The surface that the binder covers is a mixed one: nonpolar and acidic side chains on the target's helices, an exposed strand edge, and a histidine-rich loop. The target is a bacterial protein annotated as a putative pterin-4-alpha-carbinolamine dehydratase, and the sequence shown may be one domain of it. The structures described here, like the effects on binding, come from computation; none has been measured.

Target sequence: MTTELLSDEQIATALQDLPDWTRSGDEISRTVQAESFPAAIALVDRVAEAAERAGHHPDIDIRWRTVTFTLSTHSAGGLTGRDIDLARQIDELAR
Starting binder: GVSDEEARRRAREQLPRYFDFLRRFGFDVSVEDVEEYIDEDGYRVYRAKIVAPDSDDSSRRRLYLVYATFDGDRLKELEVFNGKRPVLTIHFF

Predicted starting complex, target first:
């Protein structure tokens, strides 16, 4: 497991396969609108479980049925493979 | 409406449920350790300090600030901060 920062080119390449994620500086984020508030909470619960297994956690903002996940490796000062890996898992859970 | 004292009582009665919800995300907050104040917009706020694992390294522990903000007896927001960074925010309308 590596916590080394990804280059801008590496991040751009990774994001080609993550079209629902947007980069802003040292963060990537995705907003998901669930069918209902209980569905939004269920998604957040599943993401929380995946984050615990990975040892890496997103920042989470919940506004009714709209959830925004923001990923960064704060200990490394930017984006790492851990952020990309968890973004992929969140995509699978949001499907 | 309800009186300010009744609204305060109802708000405090709700804290255990909302703090129990935070345990699902690893934030174990005790209602006995909260501070209470009125913020600059007039909302009643319950603030707690907790220690929980770091978001990037579960072997490290961090101090988080937890805020439950009420409009009368209605929970408006539930927030958890690492310093100035909000790591969990729930907005209730």
């Amino acid at each position: 497991m590596t916590t080394e920062l990804l280059s801008d080119e590496q991040i751009a390449t990774a994001l080609q396969d993550l079209p629902d994620w947007t980069r802003s500086g040292d963060e990537i984020s995705r907003t998901v609108q669930a069918e209902s508030f209980p569905a939004a909470i269920a998604l957040v619960d599943r993401v929380a479980e995946a984050a615990e297994r990975a040892g890496h956690h997103p920042d989470i903002d919940i506004r009714w049925r709209t959830v925004t996940f923001t990923l960064s490796t704060h200990s490394a000062g930017g984006l790492t493979g851990r952020d990309i890996d968890l973004a992929r898992q969140i995509d699978e859970l949001a499907r | 409406g309800v009186s300010d004292e009744e609204a305060r009582r109802r708000a405090r009665e709700q804290l255990p449920r909302y703090f129990d919800f935070l345990r699902r995300f690893g934030f174990d907050v005790s209602v006995e350790d909260v501070e209470e104040y009125i913020d600059e917009d007039g909302y009643r706020v319950y603030r707690a300090k907790i220690v929980a694992p770091d978001s990037d390294d579960s072997s490290r522990r961090r101090l988080y600030l937890v805020y439950a903000t009420f409009d009368g007896d209605r929970l408006k927001e539930l927030e958890v901060f690492n310093g100035k960074r909000p790591v969990l925010t729930i907005h209730f309308f």

In the starting model, the binder's helix 1 lies against the target's helices: Phe21 packs against target Ile41, Phe25 against Val44 and Ala48, and Arg24 forms a salt bridge with Asp45. The binder's strand 5, residues 85 to 91, pairs with the target strand from Asp59 to Arg63. Between these regions, the binder's loop residues Ser55 and Asp56 meet target residues His56, His57 and Thr73 to Ser75. This design is the first baseline.

The first mutant combines p.Arg24Glu, p.Asp56Pro and p.Phe93His. Arg24 holds the salt bridge with target Asp45; Asp56 hydrogen-bonds to His56 and to the backbone of His74 and Ser75, while its own backbone bonds to Arg82; Phe93 has no steady contact. The combination is predicted to be very harmful, and the baseline stands. The model no longer places the binder with confidence, so no new contacts can be read. One likely factor is that Glu24 sets a negative charge against Asp45.

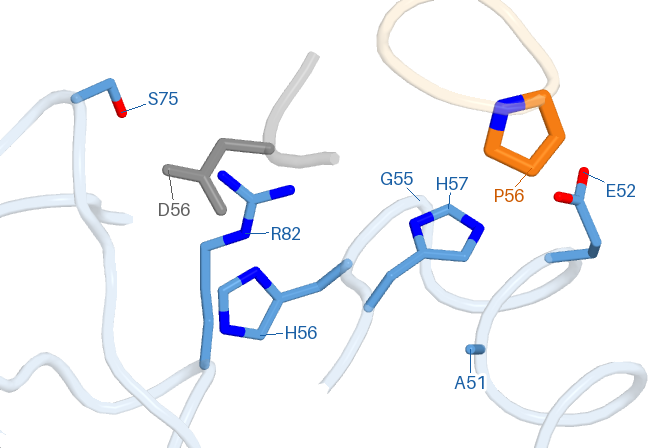
p.Asp56Pro, with the old side chain in gray, the new one in orange and target residues including His56, Ser75 and Arg82 in blue; the mutant is laid onto the earlier design's pose. Dashes in these pictures mark polar contacts in a single prediction; the text follows the consensus of the predictions, so the two can differ.

The next mutant carries p.Asp56Tyr, p.Val87Lys and p.Phe93Gln. Asp56 has the loop contacts just described, Val87 packs on target Asp59 and shares a backbone pairing with Ile60, and Phe93 again touches nothing steadily. Predicted affinity is much lower, and the baseline is kept. Once more the pose is uncertain. The loss may reflect the exchange of a small acidic side chain for a bulky aromatic one at position 56, but the replacements cannot be separated.

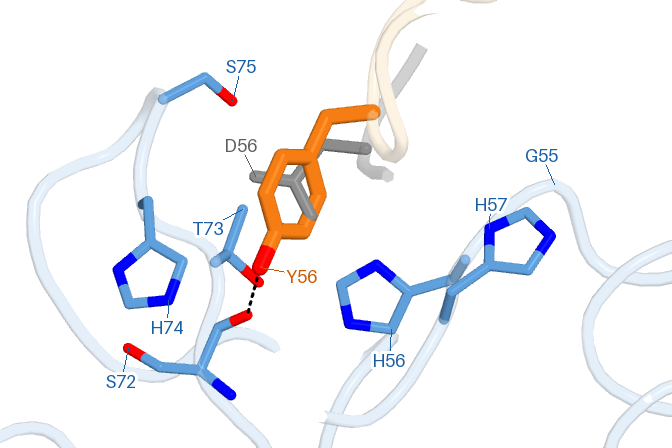
p.Asp56Tyr, shown with target residues His56, Thr73, His74 and Ser75.

In p.Arg85Ser with p.Phe93Val, the first replacement concerns a strand residue that packs on target Asp59 and His74, forms a salt bridge with Asp59 and hydrogen-bonds to His74. Phe93 is still without steady contact. This mutant is predicted to bind far more weakly, so the baseline does not change. Neither new residue makes a steady contact. The missing positive charge opposite Asp59 is the likelier cause, since position 93 has no contact to lose.

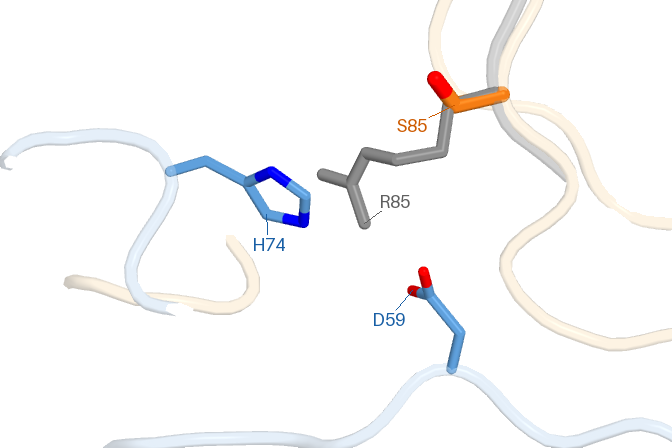
p.Arg85Ser, shown with target residues Asp59 and His74.

Three replacements come next: p.Pro16Ala, p.Phe21Leu and p.Phe92Pro. Only Phe21 has a steady partner beforehand, target Ile41. The result is a large predicted gain, and this mutant becomes the new baseline. Leu21 packs on Ile41 and Asp45, Pro92 reaches target Phe37, and the binder's Tyr18 now packs there too. Phe25 adds Ile60, and Thr89 hydrogen-bonds to Asp61, while Arg85 loses its hydrogen bond to His74 and His91 its bond to Asp61. Added nonpolar contact around Phe37 may explain the gain, though no single replacement can be credited.

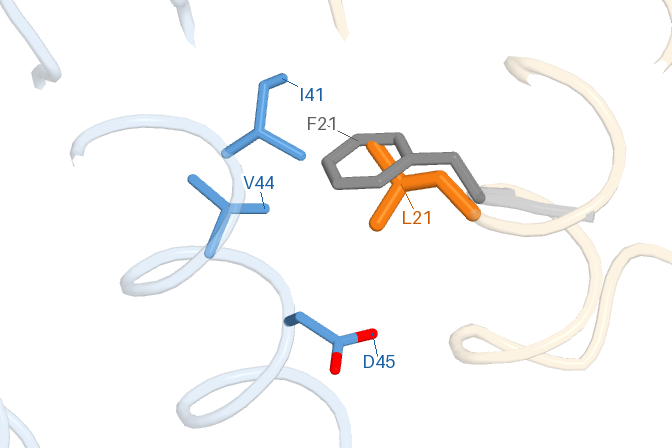
p.Phe21Leu, shown with target residues Ile41, Val44 and Asp45; the old binder is laid onto the new pose.

On this baseline, p.Phe25Leu, p.Val87Ala and p.Leu88Gln are combined. Phe25 packs on target Val44, Ala48 and Ile60; Val87 has its packing on Asp59 and backbone pairing with Ile60; Leu88 packs on Ile60. The mutant is predicted to be strongly harmful and is not carried forward. Its pose is not reliable enough to give contacts. All three replacements shrink or polarize nonpolar side chains, which probably weakens the packing.

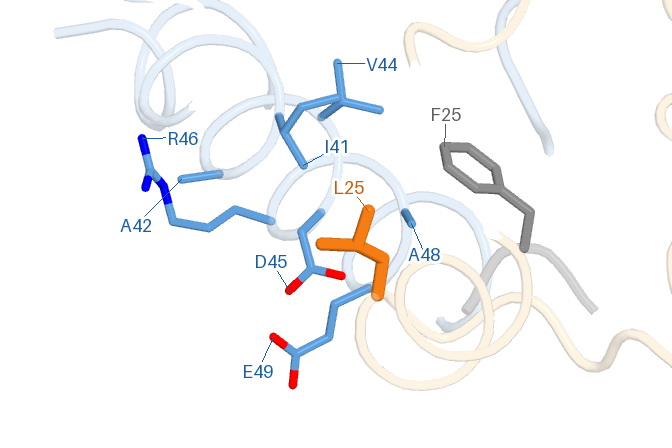
p.Phe25Leu, shown with target residues including Val44, Asp45 and Ala48; the mutant is laid onto the earlier design's pose.

The pair p.Tyr18Arg and p.Leu21Ile alters helix 1, where Tyr18 packs on target Phe37 and Leu21 on Ile41 and Asp45. A large predicted loss follows, leaving the baseline in place. Neither Arg18 nor Ile21 keeps a steady contact, although Asp56 gains a hydrogen bond to Ser75. Charged Arg18 is probably a poorer partner for Phe37 than an aromatic ring; the share due to Ile21 is unknown.

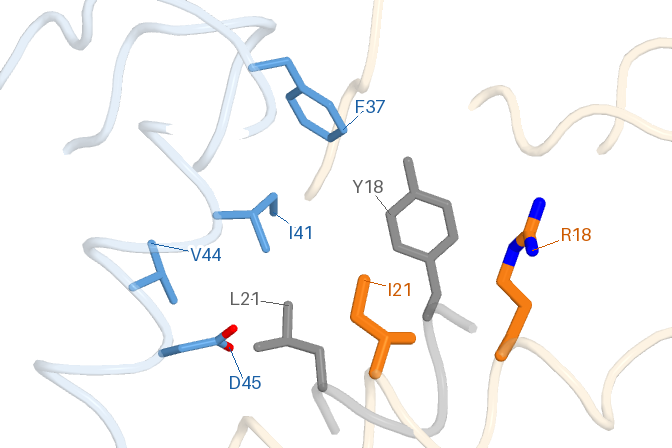
p.Tyr18Arg and p.Leu21Ile, shown with target residues Phe37, Ile41, Val44 and Asp45.

Next come p.Arg24Lys, p.Thr89Ile and p.Pro92Phe. Arg24 packs on and salt-bridges target Asp45, Thr89 pairs through its backbone with Ile60 and Ile62 and hydrogen-bonds to Asp61, and Pro92 packs on Phe37. Predicted affinity drops sharply, and the baseline remains. Lys24 actually bridges both Asp45 and Glu49, Ile89 keeps only the backbone pairing, and Phe92 stays on Phe37. Elsewhere, Tyr18 loses Phe37 and Leu21 loses Ile41; this reduced nonpolar contact may matter more than the charge, which is preserved.

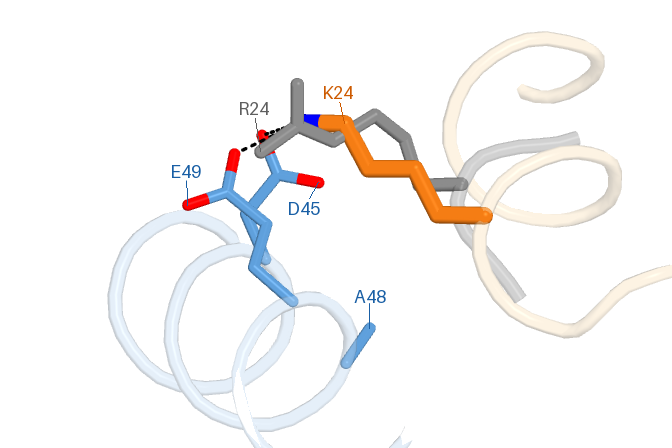
p.Arg24Lys, shown with target residues Asp45, Ala48 and Glu49.

The mutant with p.Tyr18Phe, p.Asp56Tyr and p.Arg85Glu touches three parts of the interface: Tyr18 on target Phe37, Asp56 in its network with the histidine loop, and Arg85 in its salt bridge with Asp59 and packing on His74. It is predicted to bind much more weakly, and the baseline holds. Phe18 still packs on Phe37. Tyr56 turns to Asp59 and His74, Glu85 has no steady contact, and Ser55 loses its backbone bonds to His57. Repulsion between Glu85 and Asp59 probably contributes.

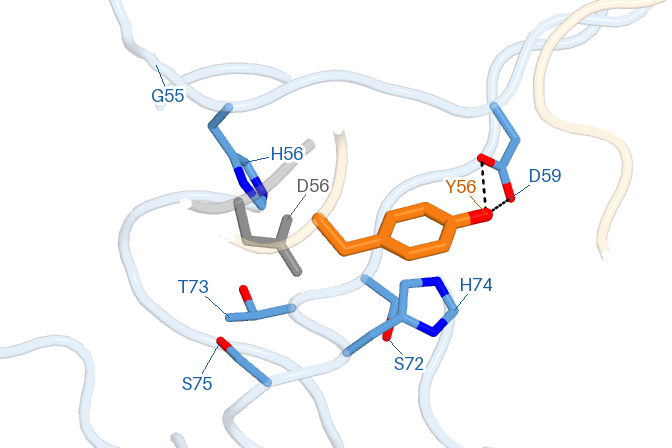
p.Asp56Tyr, shown with target residues including His56, Asp59, Thr73 and His74.

Strand 5 alone is changed by p.Arg85Tyr, p.Val87Phe and p.His91Ile. Arg85 and Val87 have the contacts already given; His91 pairs through its backbone with target Ile62 and Trp64, and its side chain hydrogen-bonds to and packs on Arg63. The prediction is again a heavy loss, with no change of baseline. Tyr85 only grazes Asp59 and His74, while Phe87 keeps its contacts and adds His57. Ile91 retains the pairing and packing but not the hydrogen bond. The lost salt bridge at position 85 is a plausible cause.

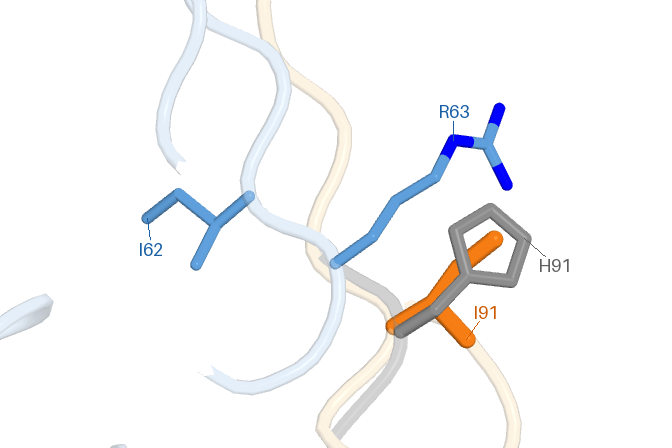
p.His91Ile, shown with target residues Ile62 and Arg63.

The next mutant joins p.Ser58Pro, at a loop position without steady contact, to p.His91Arg, at the strand position facing target Arg63. Together they are predicted to be harmless: affinity is about the same, and the baseline is retained. Pro58 packs on Gly55. Arg91 keeps the backbone pairing and the packing on Arg63 despite the like charges, which may be why so little changes.

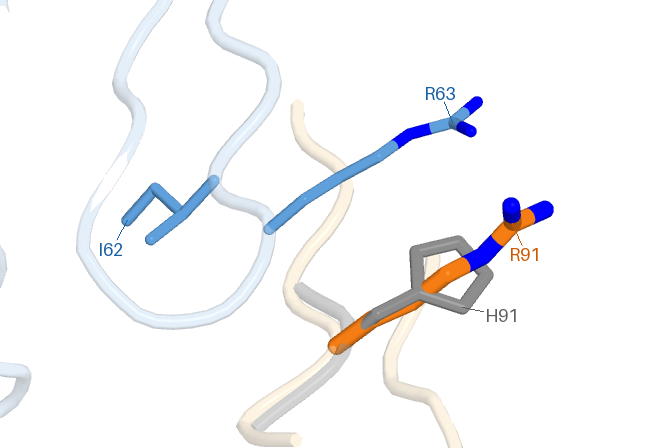
p.His91Arg, shown with target residues Ile62 and Arg63.

In p.Phe25Leu, p.Asp57Ile and p.Ile90Thr, the old residues are Phe25, packed on target Val44, Ala48 and Ile60; Asp57, which only brushes Gly55; and Ile90, packed on Phe37 and Ile62. Taken together, the replacements are predicted to be very harmful, and the baseline stays. Leu25 keeps only Val44 and Thr90 only Ile62, whereas Ile57 gains packing on Ser75. Less nonpolar contact at positions 25 and 90 is the likely reason.

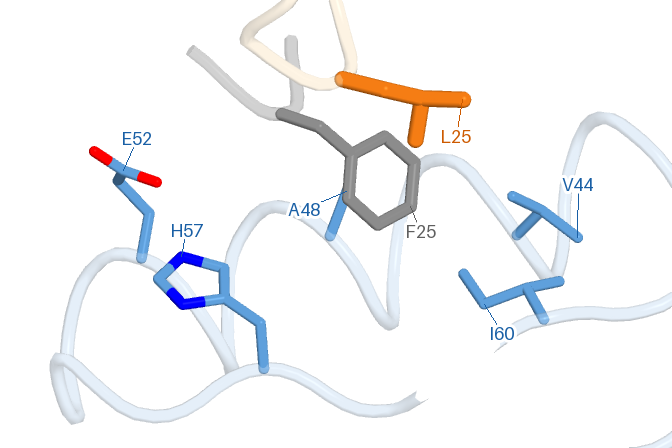
p.Phe25Leu, shown with target residues including Val44, Ala48 and Ile60.

Position 25 changes again in p.Phe25Gln, alongside p.His91Tyr. Phe25 has the same three nonpolar partners, and His91 its backbone pairing, packing and hydrogen bond at target Arg63. This mutant is predicted to bind more tightly, a plain gain, and becomes the baseline. Gln25 hydrogen-bonds to Asp45 in place of the old packing; Tyr91 keeps the pairing and packing but not the hydrogen bond. Leu21 no longer packs on Asp45. The contacts do not clearly account for the gain, nor show which replacement brings it.

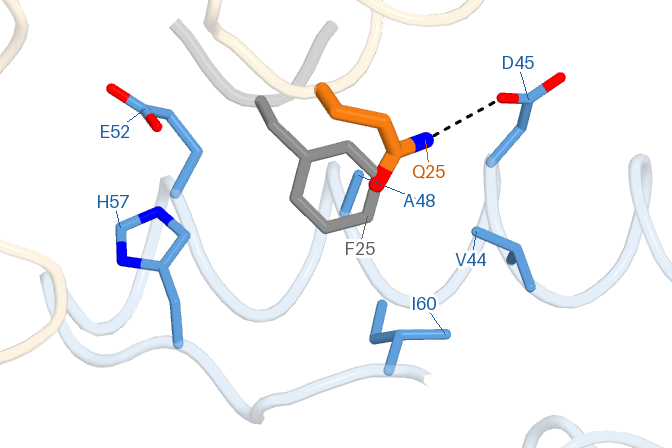
p.Phe25Gln, shown with target residues including Val44, Asp45, Ala48 and Ile60.

With p.Ile90Pro and p.Phe93Leu, the old residues are Ile90, packed on target Phe37 and Ile62, and Phe93, which now just grazes Trp64. A large predicted loss results, and the baseline is unchanged. The model gives no dependable pose. Proline's rigid ring probably suits the middle of a strand poorly.

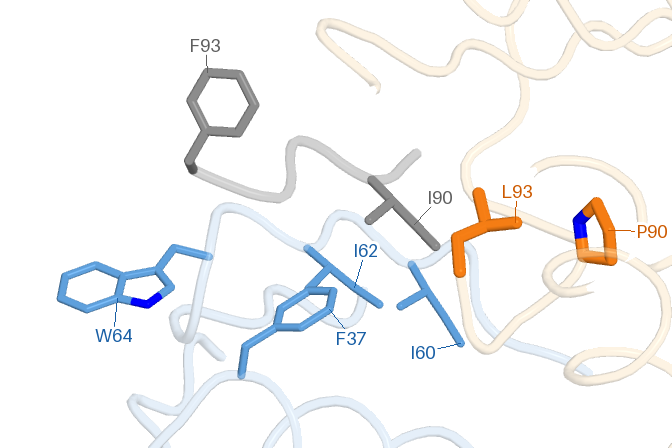
p.Ile90Pro and p.Phe93Leu, shown with target residues Phe37, Ile60, Ile62 and Trp64; the mutant is laid onto the earlier design's pose.

The mutant p.Arg85Gln, p.Val87Ile and p.Leu88Gln replaces the salt bridge to target Asp59, the packing on Asp59 beside the Ile60 backbone pairing, and the packing on Ile60. It is predicted to be severely harmful, so the baseline persists. The binder's placement is again uncertain. Gln85 is polar but uncharged and cannot restore the salt bridge, a likely part of the loss.

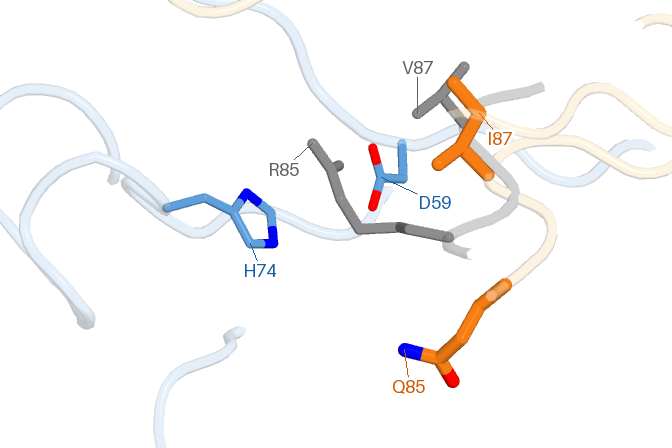
p.Arg85Gln and p.Val87Ile, shown with target residues Asp59 and His74; the mutant is laid onto the earlier design's pose.

Two replacements, p.Ser55Leu and p.Arg85Tyr, follow. Ser55 bonds to target His57 through its backbone, and Arg85 packs on Asp59 and His74 and bridges Asp59. Predicted affinity is lower, a plain loss, and the baseline is kept. Leu55 packs on His57 but retains only part of the backbone bonding. Tyr85 packs on and hydrogen-bonds to both Asp59 and His74, yet Asp56 loses its bonds to His74, Ser75 and Arg82. The weakened loop network may outweigh Tyr85's new bonds.

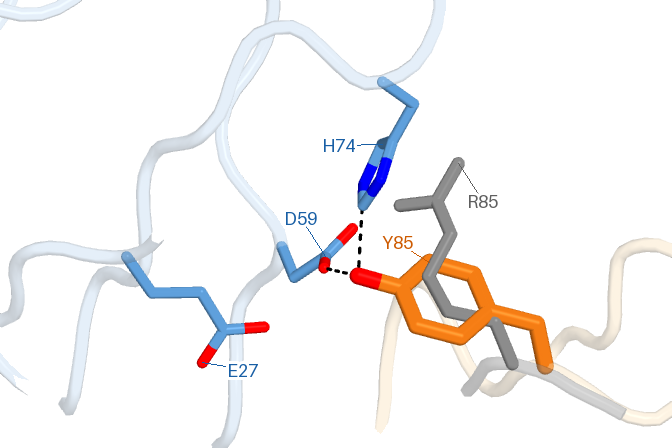
p.Arg85Tyr, shown with target residues Glu27, Asp59 and His74.

Strand 5 is altered once more by p.Arg85Phe, p.Val87Phe and p.Tyr91Lys. The old residues supply the Asp59 salt bridge, the contacts with Asp59 and Ile60, and, from Tyr91, backbone pairing with target Ile62 and Trp64 plus packing on Arg63. The mutant is predicted to bind far more weakly and is set aside. No trustworthy pose emerges. Phe85 cannot replace the charge interaction with Asp59, which is probably one cause among several.

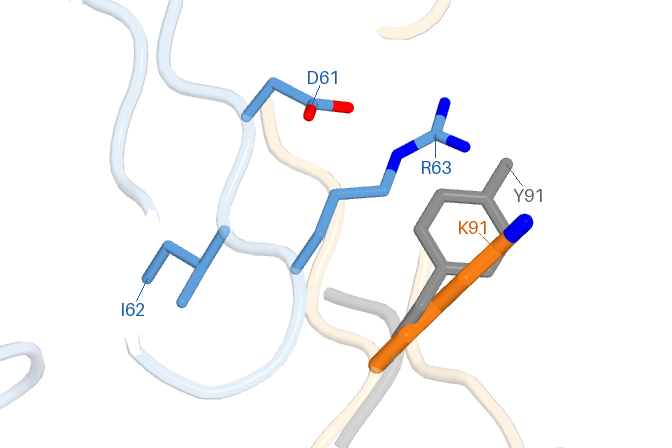
p.Tyr91Lys, shown with target residues Asp61, Ile62 and Arg63.

Finally, p.Arg24Phe removes the residue that packs on and bridges target Asp45, and p.Ser55Phe changes the one whose backbone bonds to His57. The pair is predicted to be very harmful, and the baseline survives. Phe24 has no steady contact; Phe55 packs on His57 but keeps only part of the backbone bonding. An uncharged ring cannot replace the salt bridge to Asp45, a likely reason for much of the loss.

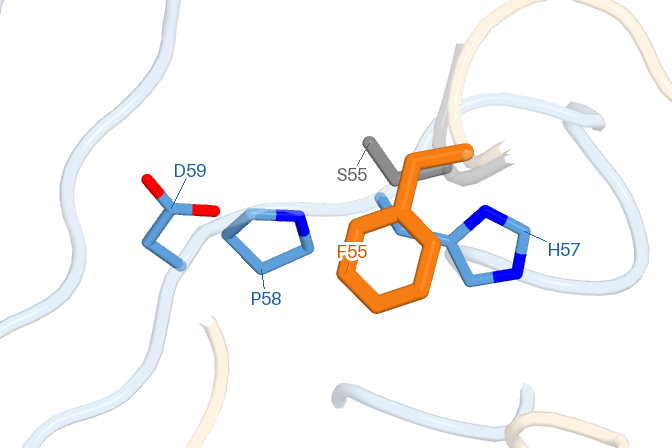
p.Ser55Phe, shown with target residues His57, Pro58 and Asp59.

The best design by prediction is therefore the mutant that adds p.Phe25Gln and p.His91Tyr to p.Pro16Ala, p.Phe21Leu and p.Phe92Pro. Its predicted affinity is far higher than the starting design's, and its interface is modelled with confidence.

Final binder: GVSDEEARRRAREQLARYFDLLRRQGFDVSVEDVEEYIDEDGYRVYRAKIVAPDSDDSSRRRLYLVYATFDGDRLKELEVFNGKRPVLTIYPF

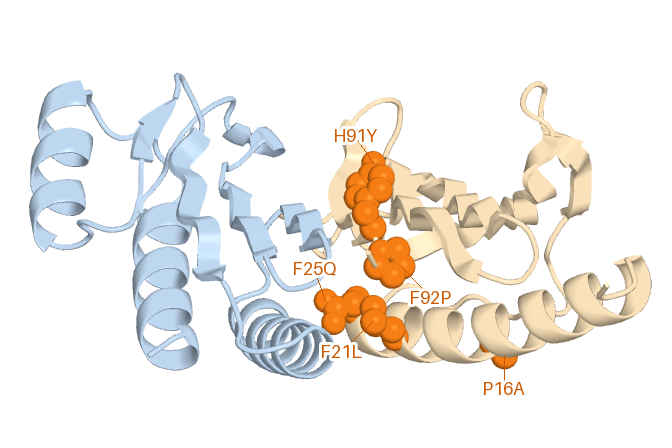
The whole final complex, with the target in pale blue, the binder in pale orange and the side chains that differ from the start as orange spheres.

What this target wants, as far as the predictions go, is a binder that matches charge at two acidic sites and nonpolar surface between them. They favor arginine at binder position 85, opposite target Asp59: serine, glutamate, glutamine, phenylalanine and tyrosine all appear only in losing mutants. Arginine at position 24, facing Asp45, is also favored, although lysine fails in company while keeping the salt bridge, so charge alone is not enough. Asp56 suits the histidine loop better than proline or tyrosine in the combinations tried, and small Ser55 lets the backbone bond to His57.

Around Phe37 and Ile41, the predictions favor Tyr18, Leu21, Ile90 and Pro92, and along the strand Val87 and Leu88, whose replacements occur only in losing combinations. Position 25 accepts glutamine near Asp45, while leucine appears only in losses. Position 91 is more forgiving: tyrosine accompanies a gain and arginine no real change, probably because the backbone pairing carries much of its role. What to avoid is negative charge facing Asp45 or Asp59, a charged side chain against Phe37, and proline within the pairing strand. Most of these replacements are tested together, so each lesson remains a computed tendency, not an isolated effect.